A binder at this antitoxin site had to cover hydrophobic side chains spread over helices and a loop, while accommodating the charges and exposed backbone around them. I'll go through a series of nanobody variants that faced that problem. The structures and binding changes all came from computer predictions, with nothing measured at the bench.

Target: MCQISIKIPDAVLYDTHMSADEAAEFARRTVAMGYYTQNNVSIGYCAQIAGMTEEDFIKYLGQNQISIFQFGSKKEFMEELTNA

Starting nanobody: EVQLVESGGGLVQAGGSLRLFCAASGFTISDYYTAWLRQAPGKRREWVADIESNGTIDYADSVKDRFTISRDNAKNTVSLQMNSLKPEDTAIYFCARVDLAEVLLGGISPLESAYWGQGTQVTVSS

Numbering runs sequentially along each chain, without an antibody scheme. At the start, binder Y33, W47, W116 and several CDR3 residues covered the target's F69, F77, M78 and L81. In CDR2, D50 and D58 formed salt bridges with target K74, and E52 hydrogen-bonded to target S67 and the I68 backbone. Each candidate was built on the best design so far, the parent sequence.

The first candidate, L105V+L111E, changed CDR3 leucines that touched target E54 and A84, respectively. Against the parent sequence, the predicted binding advantage went to the variant, and both mutations were kept. V105 reached target E54 and E55, while E111 lay against N83. Either could have improved the fit, since neither was tested alone.

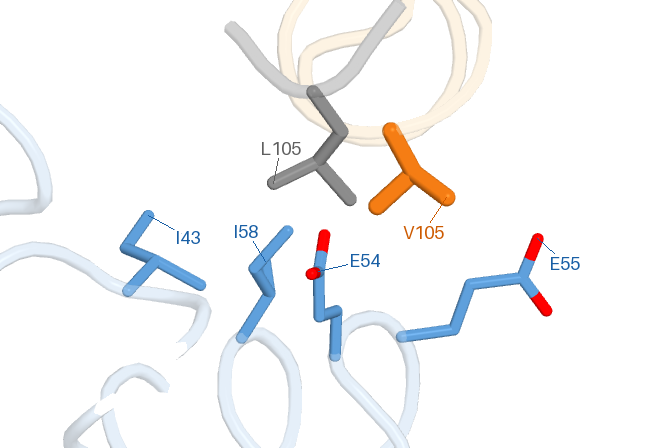
L105V beside target I43, E54, E55 and I58, with the old side chain gray, the new one orange and target residues blue. The close-ups each come from a single predicted structure, whose polar contacts are dashed; the description keeps to bonds found in a majority of the models.

L100F+P110E altered CDR3 where L100 touched target I68, F69 and F77, and P110 touched F77, E80 and L81. The binding outlook was likely very negative, and no reliable pose emerged. Phenylalanine may have crowded the interface, or glutamate may have been repelled by target E80.

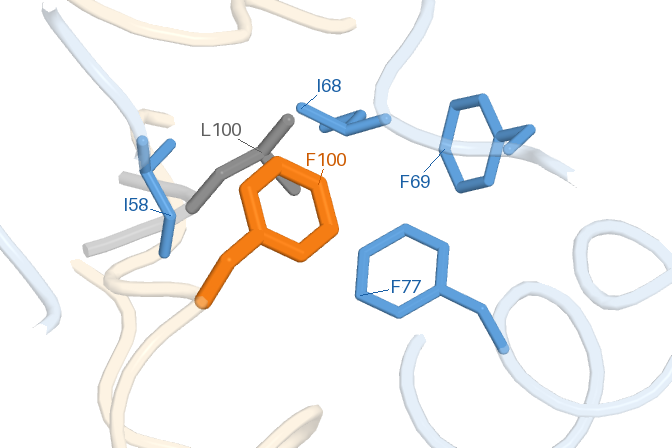
L100F among target I58, I68, F69 and F77.

Y33R replaced the CDR1 ring resting on target F69, F77 and M78. It was predicted to leave the nanobody a much weaker binder. The complex could not be placed with confidence, plausibly because a charge had entered a greasy patch.

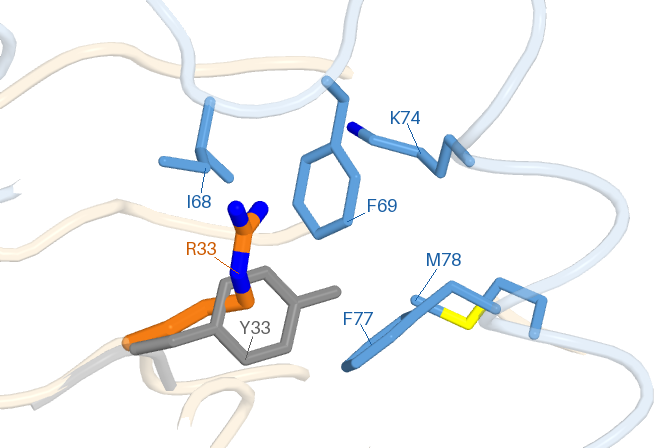
Y33R laid onto the earlier design's pose, with target I68, F69, K74, F77 and M78.

L104W enlarged a CDR3 residue lying against target I58 and I68. The parent sequence held the advantage in modelled binding. Tryptophan kept target I68 but traded I58 for I43, suggesting that leucine's shape suited this spot better.

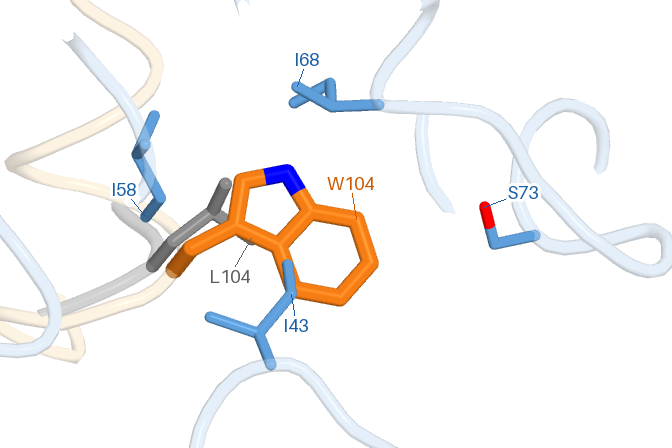
L104W near target I43, I58, I68 and S73.

L104I+I108V changed the same leucine, along with a CDR3 residue that had no consistent target contact. The effect on binding was likely negative. I104 also exchanged target I58 for I43, and binder V105 lost target E55. That again hinted at shape, although I108V could have contributed.

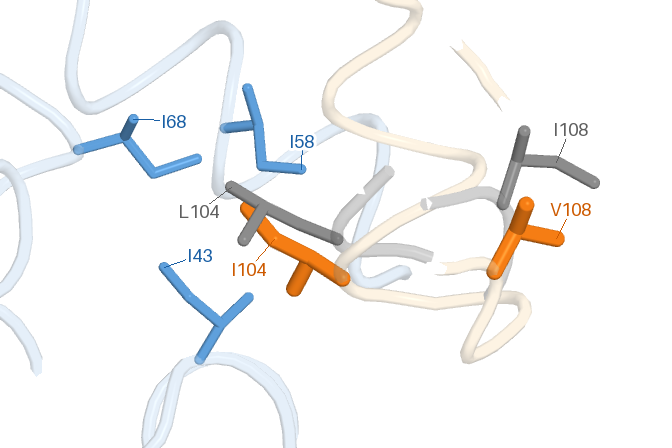
L104I+I108V with target I43, I58 and I68.

N54E replaced a CDR2 asparagine that touched target G62 and Q65 and hydrogen-bonded to the I66 backbone. The prediction was a far weaker binder, with no dependable pose. Glutamate is longer, charged and unable to donate a side-chain hydrogen bond, probably a poor match for backbone carbonyls.

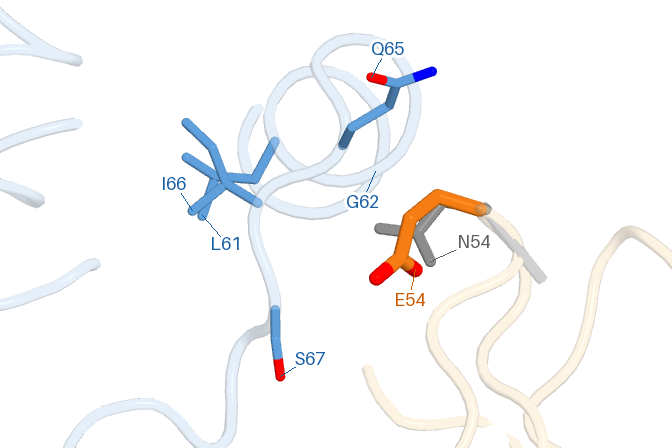
N54E beside target L61, G62, Q65, I66 and S67.

V105L+E111G restored the leucine beside target E54 and E55 and removed the side chain touching N83. Computed binding favored the parent sequence by a wide margin, and the variant's placement was uncertain. Since the starting design had accommodated L105, I would suspect that glycine loosened CDR3, but this was not isolated.

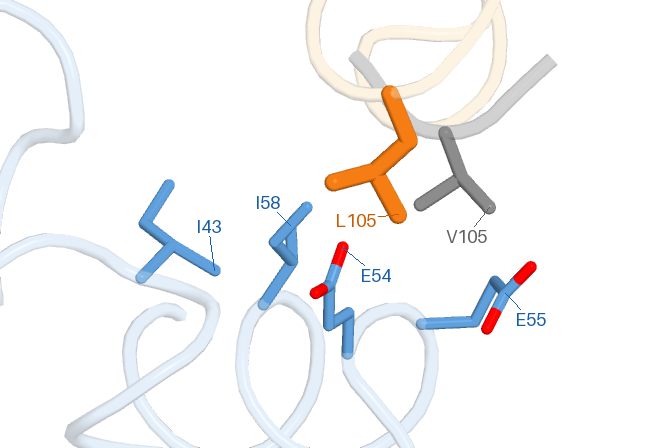
V105L near target I43, E54, E55 and I58.

N54K+E111H changed the asparagine bonded to target I66 and the glutamate against N83. The predicted outlook for binding was strongly negative, with no trustworthy pose to inspect. Losing the short, neutral amide would fit the N54E result, though histidine may also have mattered.

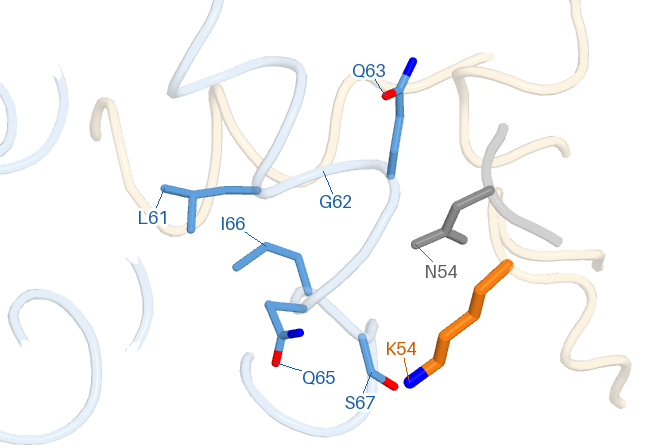
N54K with target L61, G62, Q63, Q65, I66 and S67.

L104Q put an amide where leucine met target I58 and I68. It left a much weaker binder in the prediction. Glutamine retained only target I58, and its polar tip presumably made a poor cover for two isoleucines.

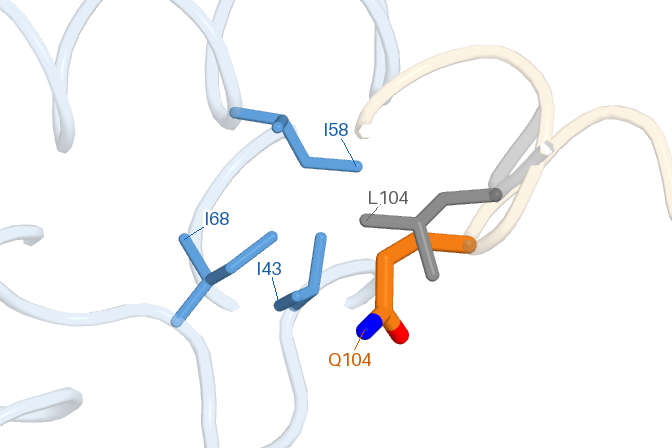
L104Q beside target I43, I58 and I68.

L100E introduced a charge where leucine touched target I68, F69 and F77. The expected binding advantage stayed with the parent sequence. Glutamate kept only target I68, while binder Y33 lost target M78 and V105 lost E55. Gains elsewhere, including binder V103 on target F77, apparently did not make up for losing leucine against the aromatic rings.

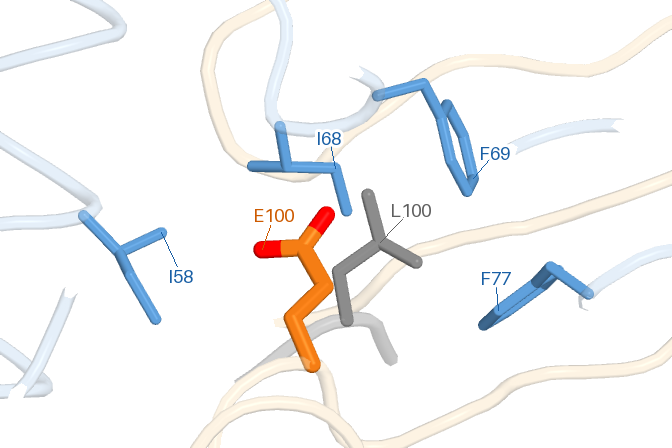
L100E among target I58, I68, F69 and F77.

T56I changed a CDR2 threonine that only grazed target Q65 and S67. The binding outlook was likely positive, and the mutation joined the parent sequence. Isoleucine settled against target Q65, I66 and S67. It kept threonine's branching while adding nonpolar reach, which probably closed a gap along this loop.

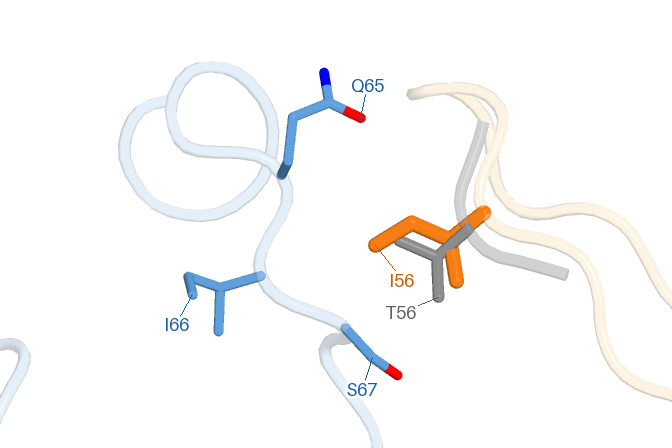
T56I alongside target Q65, I66 and S67.

Y33L+E111A shrank the residue on target F69, F77 and M78, as well as the one now touching A84. The pair was predicted to leave a far weaker binder. L33 held only target F69, while A111 still reached A84. Binder W47 lost target K74, although other residues gained contacts with M78 and L81. Reduced coverage of the aromatic patch seemed the likelier cause, without separate tests to confirm it.

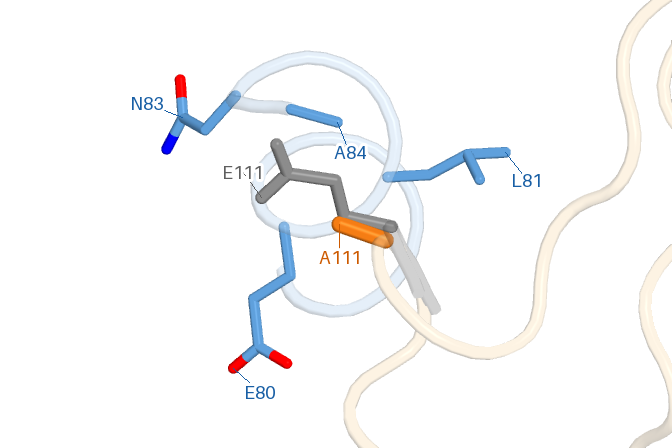
E111A near target E80, L81, N83 and A84.

I29L changed a CDR1 residue with no lasting hold on the target. Predicted binding was a tie, so the parent sequence stayed. Leucine likewise made no regular contact, and binder E111 merely shifted from target A84 to N83, as might be expected for a conservative change outside the interface.

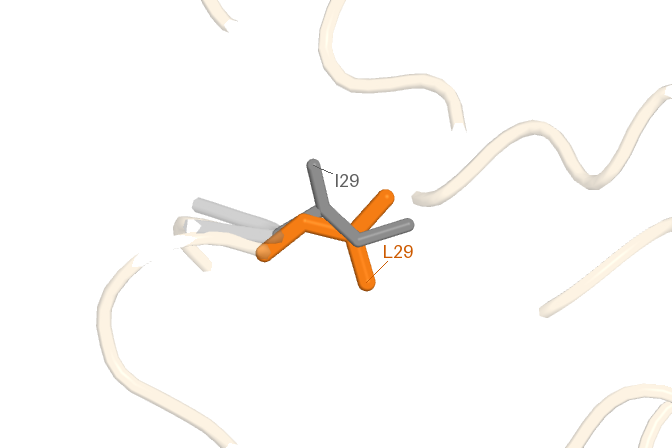
I29L, with no target residue close enough to draw.

L100M+V105N changed the leucine on target I68, F69 and F77 and the valine on E54 and E55. The binding outlook was likely neutral, and neither was carried forward. Methionine preserved leucine's partners, whereas N105 only brushed target G44 and E54. Binder N54 gained a hydrogen bond to the target I58 backbone, and Y33 lost target M78. Flexible, nonpolar methionine looked like a reasonable substitute, though opposing effects could have cancelled.

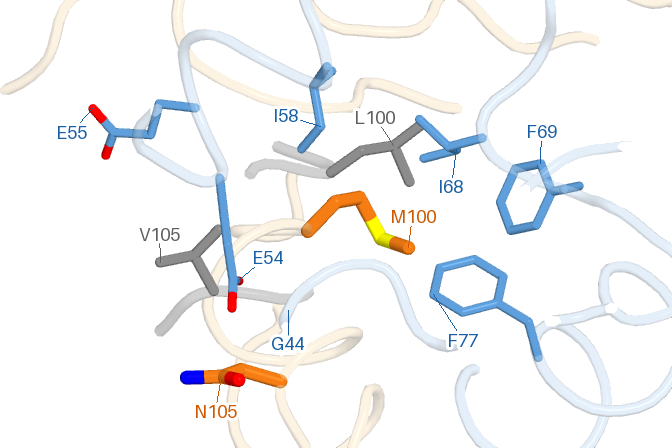
L100M+V105N with target G44, E54, E55, I58, I68, F69 and F77.

D50F+E111D replaced a salt-bridge partner of target K74 and shortened the residue on A84. This left a much weaker binder by the calculation, with no convincing pose. Removing a countercharge for the lysine was a plausible cause, but the mutations were not separated.

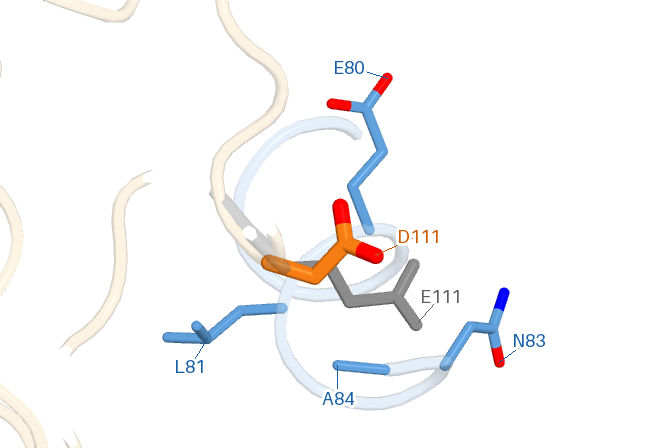
E111D beside target E80, L81, N83 and A84.

I56N put a polar side chain where isoleucine lay along target Q65, I66 and S67. The parent sequence had a large advantage in predicted binding. Asparagine hydrogen-bonded to the target Q65 backbone but gave up the packing, and binder E111 lost target A84. The bond apparently could not replace a snug nonpolar fit.

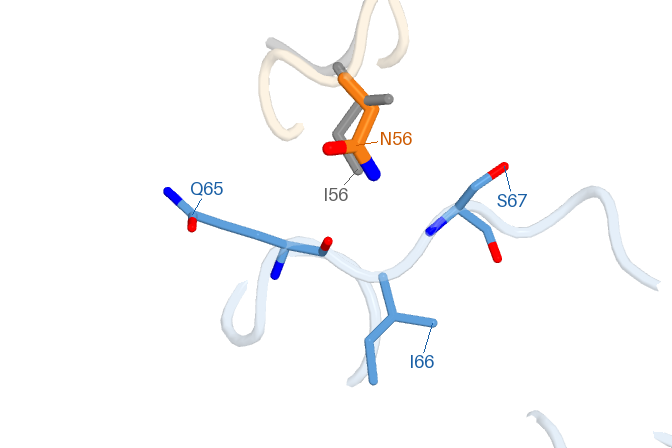
I56N alongside target Q65, I66 and S67.

A101L+E111L replaced a CDR3 alanine that scarcely reached target I58 and the glutamate on A84. The binding outlook was likely positive, and both were kept. L101 lay against target E55 and I58, and L111 against N83, although binder L100 lost target F69. Filling space beside I58 was a reasonable explanation, but the credit belonged to the pair.

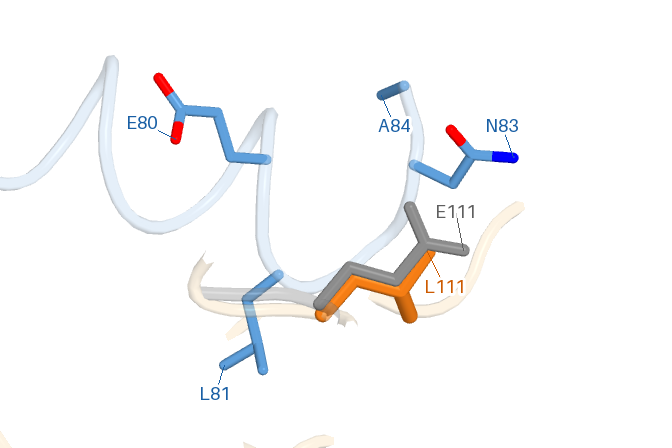
E111L near target E80, L81, N83 and A84.

That candidate was the best overall: EVQLVESGGGLVQAGGSLRLFCAASGFTISDYYTAWLRQAPGKRREWVADIESNGIIDYADSVKDRFTISRDNAKNTVSLQMNSLKPEDTAIYFCARVDLLEVLVGGISPLESAYWGQGTQVTVSS

It differed from the start by T56I+A101L+L105V, with position 111 back at leucine. Its predicted binding was far better than the start's, and its interface was modelled with moderate confidence.

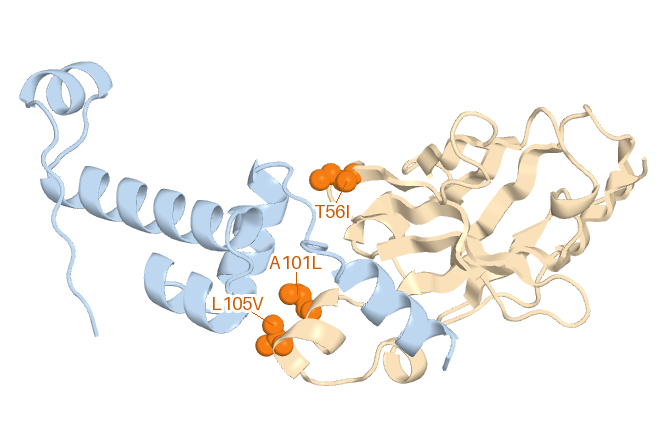
The final complex, with the target pale blue, the binder pale orange and side chains differing from the start as orange spheres.

For this target, the predictions favored an aromatic residue at binder position 33 over target F69, F77 and M78, with nonpolar W47, V98, L100, P110 and W116 covering the same helix. Around target I58 they favored leucine specifically at 104, and the best design added leucine at 101 and valine at 105. In CDR2 they favored a short, neutral amide at 54 and isoleucine at 56, with E52 bonded to the target loop and D50 and D58 paired with target K74. Position 111 never changed alone, so its preference remained unclear. The things to avoid were charges at binder 33, 54 or 100, polar amides at 56 or 104, and a bulkier or differently branched residue at 104. Replacing D50 or P110 also looked risky, though that evidence came only from paired mutations.